Client: What surface does this antibody Fv cover on small ribosomal subunit protein bS16?

Target: MAVRIRLTRTGAKKQPYYRVVVADSRSPRDGRFIEILGHYNPRVDPPEIVVDTEKAAEWIKRGAQPSETVRALLVKAGLEMCKTSGKGAQPAEANAAAAEAAEN

Starting design: VH: EVQLVESGGGLIQPGGSLRLSCSASEFILSYGYMTWVRQAPGKGLEWVSIIIPDGSTGYADSVKGRFSISRDDSRNTLYLQMNSLRAEDTAVYYCARLPVGYIASASDDSRDIWGQGTMVTVSS VL: QSALTQPPSASGSPGQSVTISCTGTRSDVRYYKRMSWYQQHPGKAPKLIISENSKRPSGVPARFSGSKSGNRASLTVSGLQTEDEADYYCSSFSISKLRYVFGTGTKVTVL

The predicted pose of the binder on its target:
Amino acid sequence: MAVRIRLTRTGAKKQPYYRVVVADSRSPRDGRFIEILGHYNPRVDPPEIVVDTEKAAEWIKRGAQPSETVRALLVKAGLEMCKTSGKGAQPAEANAAAAEAAEN
Amino acid sequence: EVQLVESGGGLIQPGGSLRLSCSASEFILSYGYMTWVRQAPGKGLEWVSIIIPDGSTGYADSVKGRFSISRDDSRNTLYLQMNSLRAEDTAVYYCARLPVGYIASASDDSRDIWGQGTMVTVSS
Amino acid sequence: QSALTQPPSASGSPGQSVTISCTGTRSDVRYYKRMSWYQQHPGKAPKLIISENSKRPSGVPARFSGSKSGNRASLTVSGLQTEDEADYYCSSFSISKLRYVFGTGTKVTVL
Repeated sequence: MAVRIRLTRTGAKKQPYYRVVVADSRSPRDGRFIEILGHYNPRVDPPEIVVDTEKAAEWIKRGAQPSETVRALLVKAGLEMCKTSGKGAQPAEANAAAAEAAEN
Repeated sequence: EVQLVESGGGLIQPGGSLRLSCSASEFILSYGYMTWVRQAPGKGLEWVSIIIPDGSTGYADSVKGRFSISRDDSRNTLYLQMNSLRAEDTAVYYCARLPVGYIASASDDSRDIWGQGTMVTVSS
Repeated sequence: QSALTQPPSASGSPGQSVTISCTGTRSDVRYYKRMSWYQQHPGKAPKLIISENSKRPSGVPARFSGSKSGNRASLTVSGLQTEDEADYYCSSFSISKLRYVFGTGTKVTVL
């Protein structure tokens, strides 16, 4: 399991703010990452989710494992995940959007 | 009302420095993706800089290293520090909250907010 | 930084349709996927008229429509009215680069 999609906290103490990042699973939590996919601000009501769902779907299709929290954020942002008996369900609708976004 | 008001523009010589301010009313500036956008006389819009809630910043290549965006959350005010000014920096500078295209909040009112702009003229 | 390419001008008579293109490079597809469009009247700040390729903010007339495929986005103004005479800019944001890009702008004239 080499690549994960996870939250990295970047907000101040008691002021949580998060980046959604793609990282090698062996990297330190706040170390190097491959790519930023978005941001999550839980301090506003409703919470603000800013995420490139098309790019997230591309990474997941290539085997990246989203954390449970990231999976929930992606679903709220409109990325439909196929239900399976396990983790890493393939996004059905975002595959079409990801293919279009990858088009030349 | 929800608004942005810029100030601090004026006439400056090349190589000089100027600080623009932008006061926000009726929204929390530190929760937004806040930008500076400029427009030279008779020309198009050019993005200058962004600051996001966690303090991360981005800059256009034309201003990187010379301009610095910041904010003061207690005063709900955005700043643009402009150093080593050049004639090509002459423009109306807008403070703006612009859509990022990927917001998944329940609010359907992700309207852009613009100030009316402040003129910066860089000439000898 | 690169700009998105727009035609410098477009025109139409009242009641006609005008379509404005906005073209990025092939590499722009990777970073600039969601297009916005702004209208600017002389002496005024810009105003958002389309977001997320085709979404109209509240208060924007239905005669404005947008689309995007690959590196090309389009804004169509149908049923052209005199108040539609303005400059129009496309724009997009890259989350990974923390950067906006604007198009070169199109002056729409109502004949």

Consultant: It covers strands and neighbouring loops and helices, where hydrophobic side chains lie among charged ones. All structures and binding changes here are computed by a model, not measured. Numbering is sequential along each chain.

Client: Take heavy-chain phenylalanine in place of Tyr31 and asparagine in place of Asp54, with light-chain valine in place of Ile95 and glycine in place of Ser96. Is that a stronger binder?

Consultant: No, it's predicted to be far weaker, with no reliable pose. Heavy-chain Asp54 loses the charge that pairs with target Arg19, and light-chain Ile95 shrinks beside target Leu37 and Val50. Either could matter.

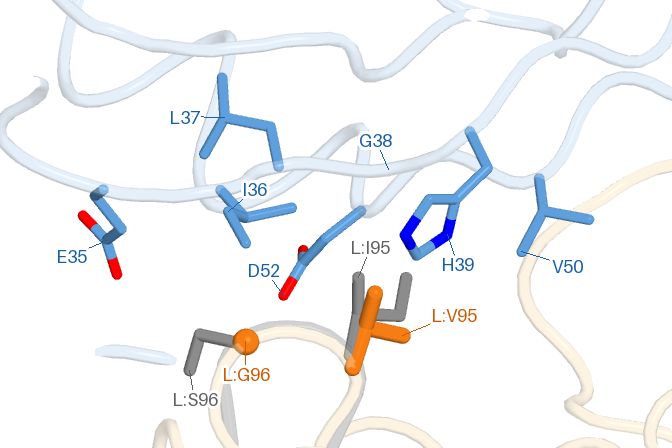
Light-chain Val95 and Gly96 overlaid on the earlier pose near target Leu37 and Val50, with old side chains gray, new ones orange and target residues blue. Each close-up shows one of several predicted models, with close polar atoms joined by dashes; the text counts only contacts that most of the models share.

Client: Would I regret ordering heavy-chain tyrosines in place of Asp54 and Ala104, with light-chain arginine in place of Tyr31?

Consultant: Probably; predicted binding gets much worse, and the placement is uncertain. The salt bridge to target Arg19 goes again, and tyrosine may crowd the spot where alanine meets target Ile49 and Ala77.

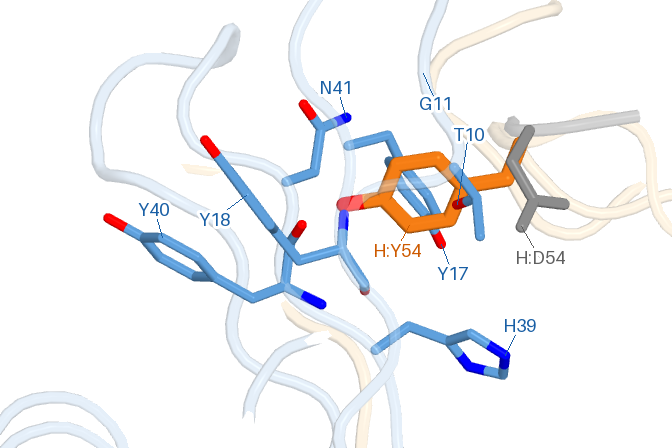
Heavy-chain Tyr54 overlaid on the earlier pose near target Thr10 and Tyr17.

Client: With heavy-chain lysine in place of Gly32, is the complex more or less stable?

Consultant: More stable, the model predicts. This CDR-H1 glycine has no lasting contact, whereas lysine forms a salt bridge with target Glu48, the likely source of the gain. Heavy-chain Tyr31 also gains a backbone hydrogen bond to target Asn41. This becomes the reference, the design that further swaps build on.

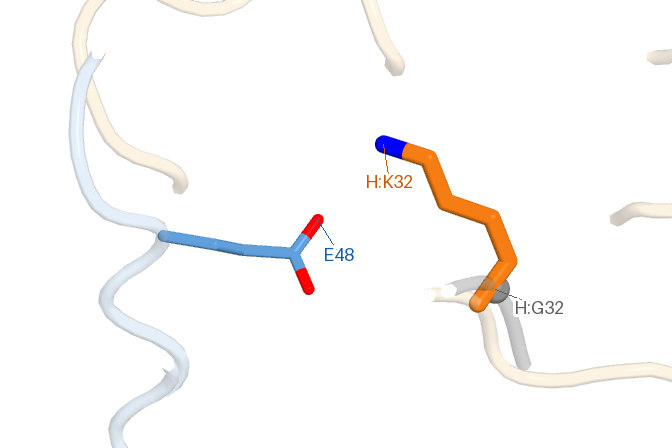
Heavy-chain lysine in place of Gly32, beside target Glu48.

Client: Is binding stronger with heavy-chain glutamate in place of Tyr102, glycine in place of Ile103 and phenylalanine in place of Ser105, plus light-chain glycine in place of Arg30?

Consultant: No, it's modelled as far weaker. The tyrosine lies against target Val51 and Asp52; glutamate puts a probably repulsive charge beside that aspartate. Phenylalanine reaches target Ile49 and Lys76, but bonds to target Lys55, Glu48 and Thr10 disappear.

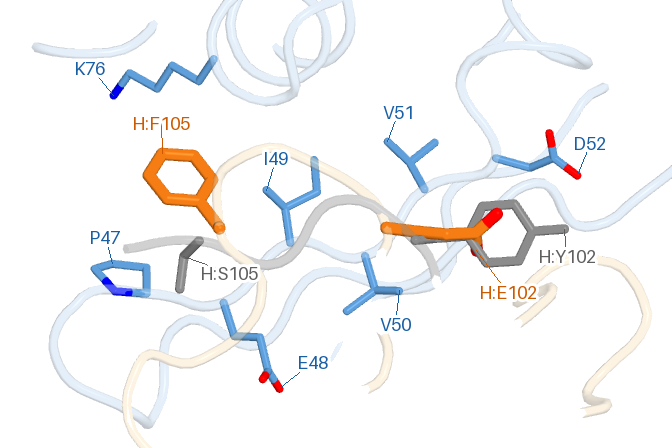
Heavy-chain Glu102 and Phe105 near target Ile49, Asp52 and Lys76.

Client: Would I regret heavy-chain asparagine in place of Tyr31, serine in place of Ile52 and glutamate in place of Ile103, with light-chain glutamine in place of Leu98?

Consultant: Not really; predicted binding is about unchanged. Contacts with target Arg43, His39 and Thr10 are lost, perhaps offset by new light-chain contacts with target Glu35, Ile36 and Glu54. The reference stays.

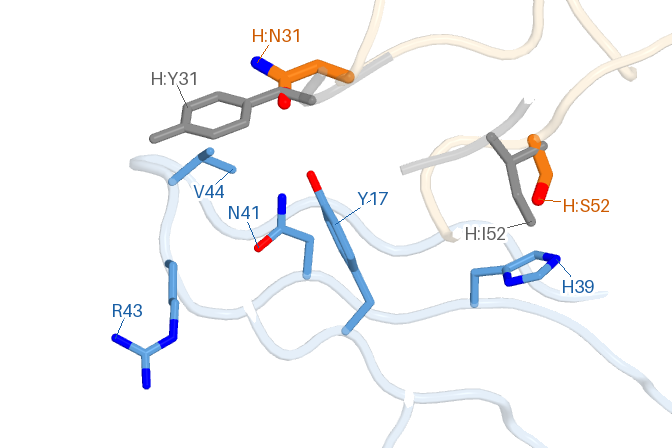
Heavy-chain Asn31 and Ser52 near target His39, Arg43 and Val44.

Client: What happens to stability with heavy-chain isoleucine in place of Pro99 and proline in place of Ala106, plus light-chain tyrosine in place of Phe93?

Consultant: Predicted stability falls. These positions hardly engage the target before or after, so the contacts don't explain it.

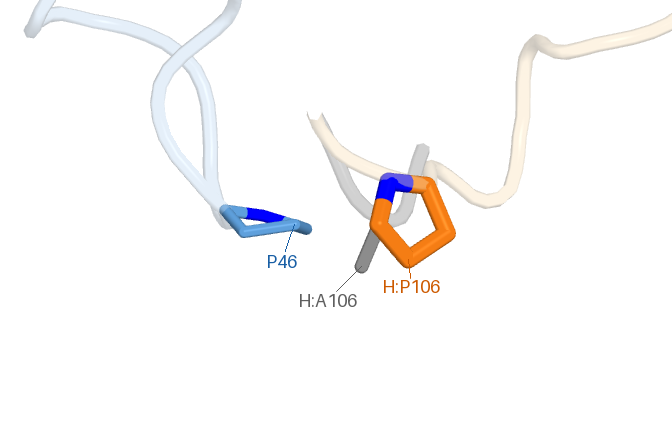
Heavy-chain proline in place of Ala106, near target Pro46.

Client: Do heavy-chain phenylalanine in place of Pro53 and valine in place of Ser105, with light-chain glycine in place of Arg34, strengthen binding?

Consultant: No, computed binding is far weaker, without a trustworthy pose. In the reference, the proline rests on target Tyr17, the serine bonds to target Pro47's backbone, and the arginine pairs with target Glu54. This round can't separate their effects.

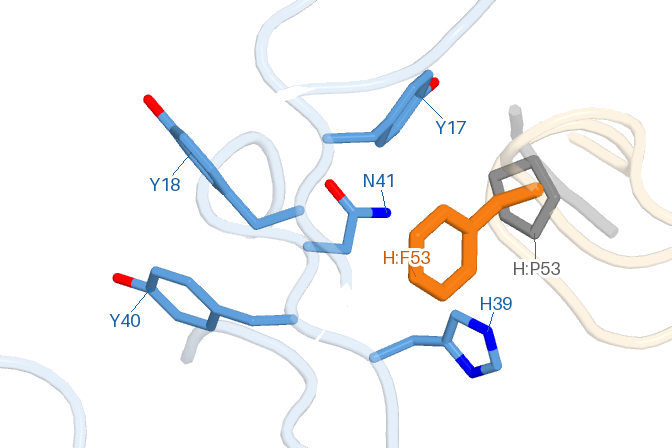
Heavy-chain Phe53 near target Tyr17 and His39.

Client: Would I regret light-chain glycine in place of Arg30 alone?

Consultant: Probably; predicted binding drops sharply. This CDR-L1 position loses its backbone hydrogen bond to target Lys55, glycine only grazes target Glu54, and the pose shifts. Glycine's flexibility may unsettle the loop.

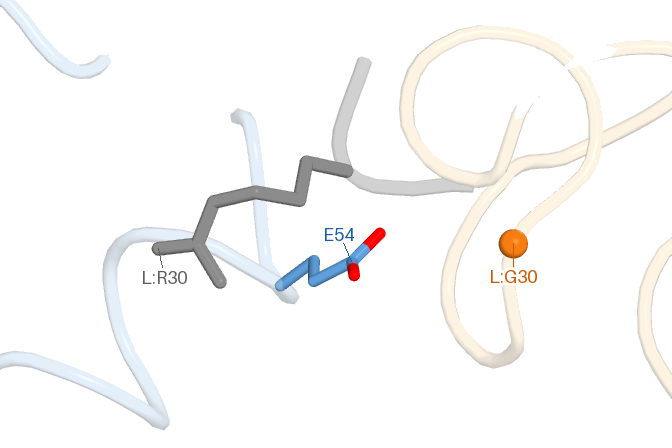
Light-chain Gly30 near target Glu54, with the old binder overlaid on the new pose.

Client: Is the complex more or less stable with heavy-chain lysine in place of Tyr31, asparagine in place of Lys32 and proline in place of Ala106, plus light-chain lysine in place of Arg34?

Consultant: Much less stable, by prediction. Salt bridges to target Glu48 and Glu54 vanish. Heavy-chain position 31 still meets target Val44 but loses its hydrogen bonds to target Asn41 and Arg43, and that arginine may repel lysine.

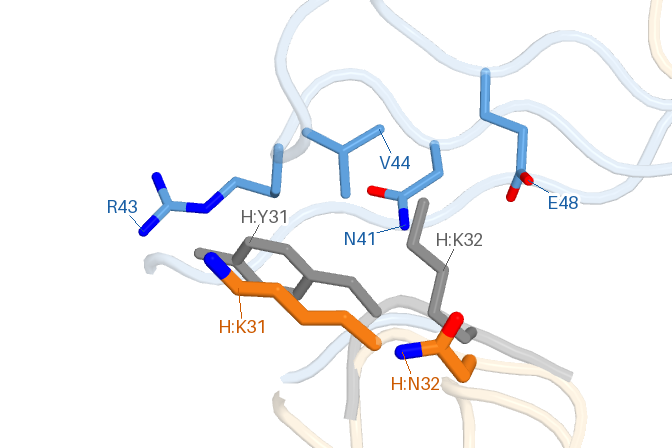
Heavy-chain Lys31 and Asn32 near target Arg43, Val44 and Glu48.

Client: Consider heavy-chain aspartate in place of Tyr31, phenylalanine in place of Tyr33 and proline in place of Val100, with light-chain arginine in place of Lys33. Is it a stronger binder?

Consultant: Yes, it's predicted to be stronger. Aspartate turns a hydrogen bond with target Arg43 into a salt bridge. Phenylalanine loses a hydrogen bond to target His39 but still lies against it, proline keeps the contact with target Val50, and arginine preserves the bridges to target Asp52 and Glu58. The new charge pair plausibly helps, though no swap is isolated. All four enter the reference.

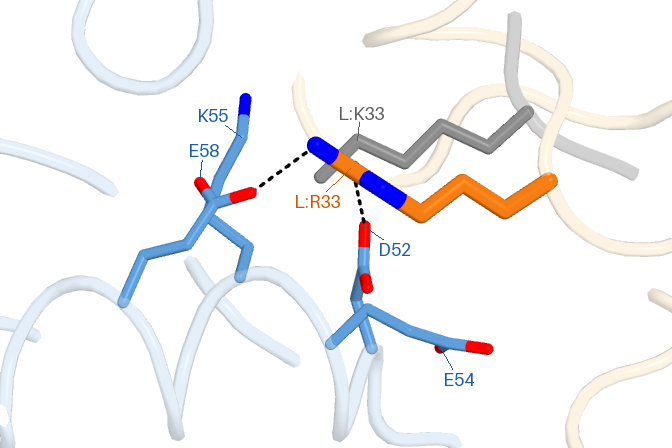
Light-chain Arg33 among target Asp52, Glu54, Lys55 and Glu58.

Client: Would I regret ordering heavy-chain glycine in place of Ala104?

Consultant: Not really; expected binding is about the same. Packing against target Ile49 and Ala77 goes, as do the bridge to target Glu48 and a backbone bond to target Val51, but the backbone bond to Ile49 survives. Alanine's methyl group seems dispensable. The reference is unchanged.

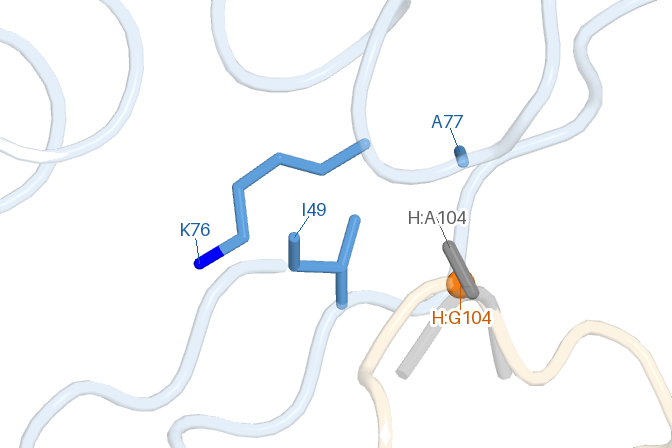
Heavy-chain Gly104 near target Ile49 and Ala77.

Client: Does heavy-chain glycine in place of Asp54 make the complex more or less stable?

Consultant: Less stable in the model. This CDR-H2 aspartate hydrogen-bonds to target Thr10, rests on target Tyr17 and pairs with target Arg19. Glycine merely brushes the first two, suggesting that the short acidic side chain itself contributes.

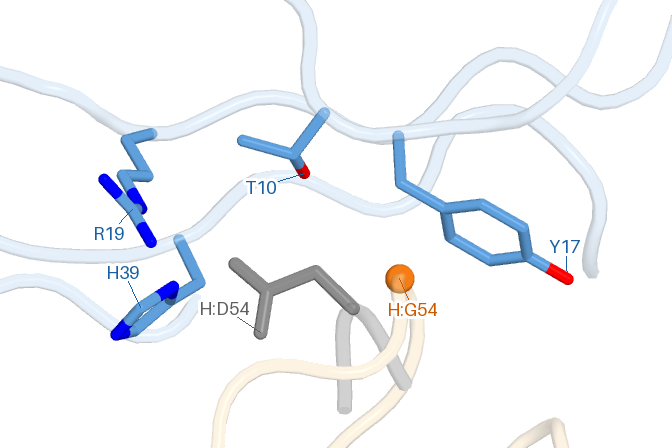
Heavy-chain Gly54 near target Thr10, Tyr17 and Arg19.

Client: Is binding stronger with heavy-chain isoleucine in place of Phe33 and glutamate in place of Asp109, plus light-chain glycine in place of Arg34?

Consultant: No, it's predicted to bind about as well. The ring's contacts with target His39 and Val50 go, along with the arginine's bonds to target Thr53 and Glu54. Light-chain Arg33 picks up the Glu54 bridge, possibly compensating. The reference holds.

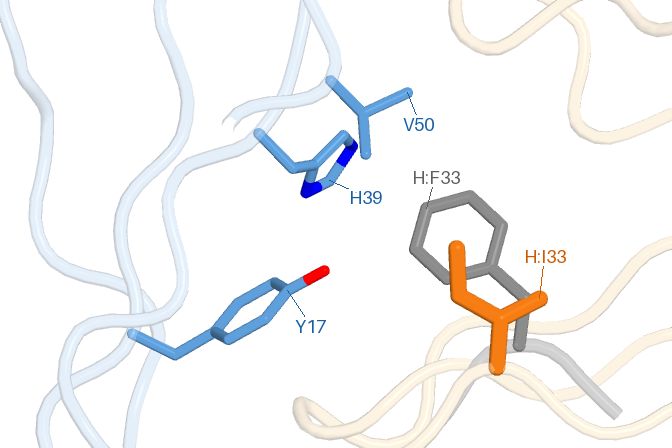
Heavy-chain Ile33 near target His39 and Val50.

Client: Would I regret heavy-chain serine in place of Ile103, glycine in place of Ala104 and proline in place of Ala106?

Consultant: No, predicted binding improves. The contacts don't show why: serine and glycine only skim the target, proline makes no lasting contact, and the backbone bond to target Ile49 and bridge to target Glu48 are lost. CDR-H3 may adopt a more favorable shape. These swaps join the reference together.

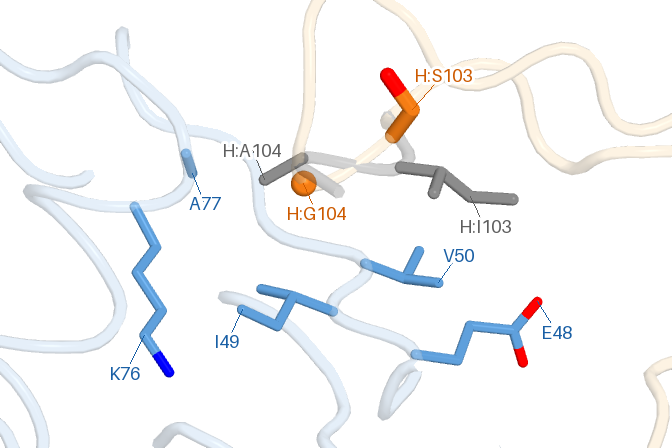
Heavy-chain Ser103 and Gly104 near target Ile49, Lys76 and Ala77.

Client: How does stability respond to heavy-chain threonine in place of Asp31, isoleucine in place of Pro53, serine in place of Asp54 and phenylalanine in place of Pro100?

Consultant: The predicted complex is far less stable, with no dependable pose. The acidic partners of target Arg43 and Arg19 are removed, and bulkier residues may fit poorly where the prolines meet target Tyr17 and Val50.

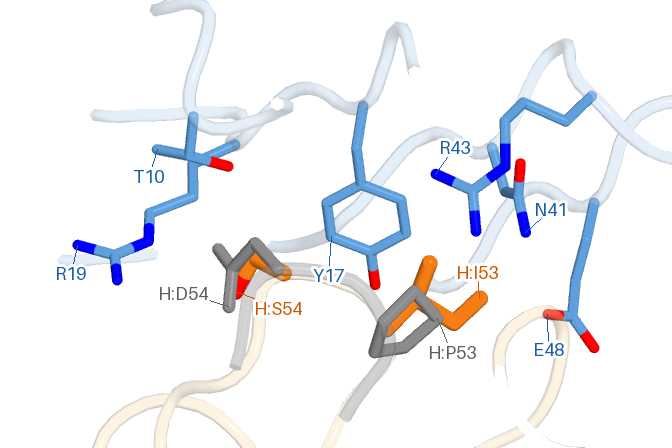
Heavy-chain Ile53 and Ser54 overlaid on the earlier pose near target Tyr17 and Arg19.

Client: Do I get a stronger binder from heavy-chain glutamine in place of Asp31 and tyrosine in place of Asp54, with light-chain lysines in place of Arg34 and Ile95?

Consultant: No, a far weaker one is predicted, and its position is unclear. The same acids go, and light-chain Lys95 would bring a probably costly charge to the hydrophobic patch around target Leu37 and Val50.

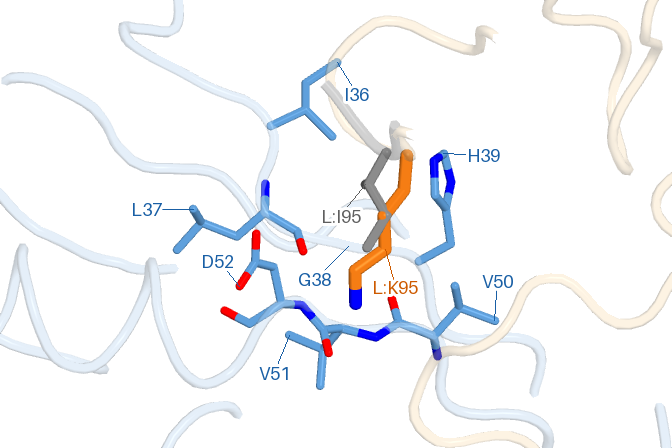
Light-chain Lys95 overlaid on the earlier pose near target Leu37 and Val50.

Client: Would I regret heavy-chain tyrosine in place of Ser30, glutamate in place of Ser56 and tryptophan in place of Ser103, plus light-chain tyrosine in place of Arg34?

Consultant: Probably; computed binding is much worse, and no convincing pose emerges. Heavy-chain Ser30 and Ser56 hydrogen-bond to target Arg43 and Arg19 in the reference. Larger residues may crowd the interface, but no single cause is established.

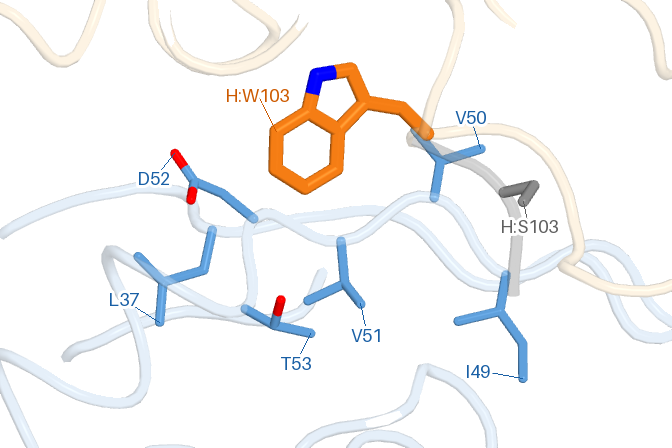
Heavy-chain Trp103 overlaid on the earlier pose near target Ile49 and Val50.

Client: Which design is best overall?

Consultant: The current reference, predicted to bind far better than the start. It carries heavy-chain Asp31, Lys32, Phe33, Pro100, Ser103, Gly104 and Pro106, with light-chain Arg33.

Sequence: VH: EVQLVESGGGLIQPGGSLRLSCSASEFILSDKFMTWVRQAPGKGLEWVSIIIPDGSTGYADSVKGRFSISRDDSRNTLYLQMNSLRAEDTAVYYCARLPPGYSGSPSDDSRDIWGQGTMVTVSS VL: QSALTQPPSASGSPGQSVTISCTGTRSDVRYYRRMSWYQQHPGKAPKLIISENSKRPSGVPARFSGSKSGNRASLTVSGLQTEDEADYYCSSFSISKLRYVFGTGTKVTVL

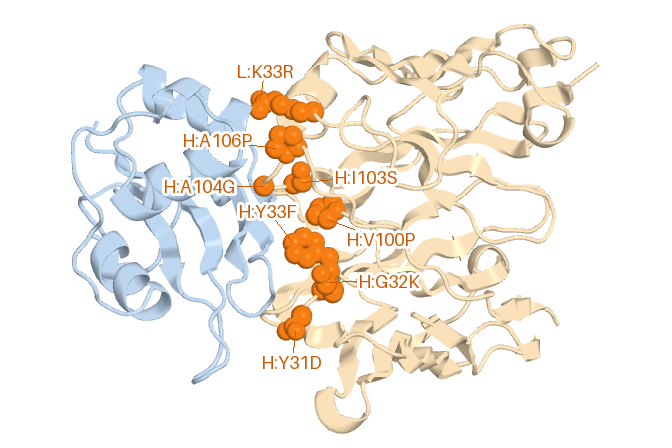
The whole final complex, with the target pale blue, the binder pale orange and side chains that differ from the start as orange spheres.

Client: So what does this target want from a binder?

Consultant: The predictions favor complementary charges around a hydrophobic centre. Heavy-chain Asp31 and Asp54 pair with target Arg43 and Arg19, while light-chain Arg33 and Arg34 face target Asp52, Glu54 and Glu58. Between them, heavy-chain Pro100 and Tyr102 and light-chain Ile95 cover target Val50, and heavy-chain Pro53 and Phe33 rest on target Tyr17 and His39. Heavy-chain Phe33 and light-chain Arg34 appear replaceable in at least one combination.

They also favor heavy-chain Lys32, although its salt bridge doesn't persist, and heavy-chain Ser103, Gly104 and Pro106 as a set. The clearest things to avoid are glycine in place of heavy-chain Asp54 or light-chain Arg30, since each weakens predicted binding alone. Combined swaps argue more tentatively against charges on the hydrophobic patch, like charges beside target Arg43 or Asp52, and bulky replacements for small contact residues.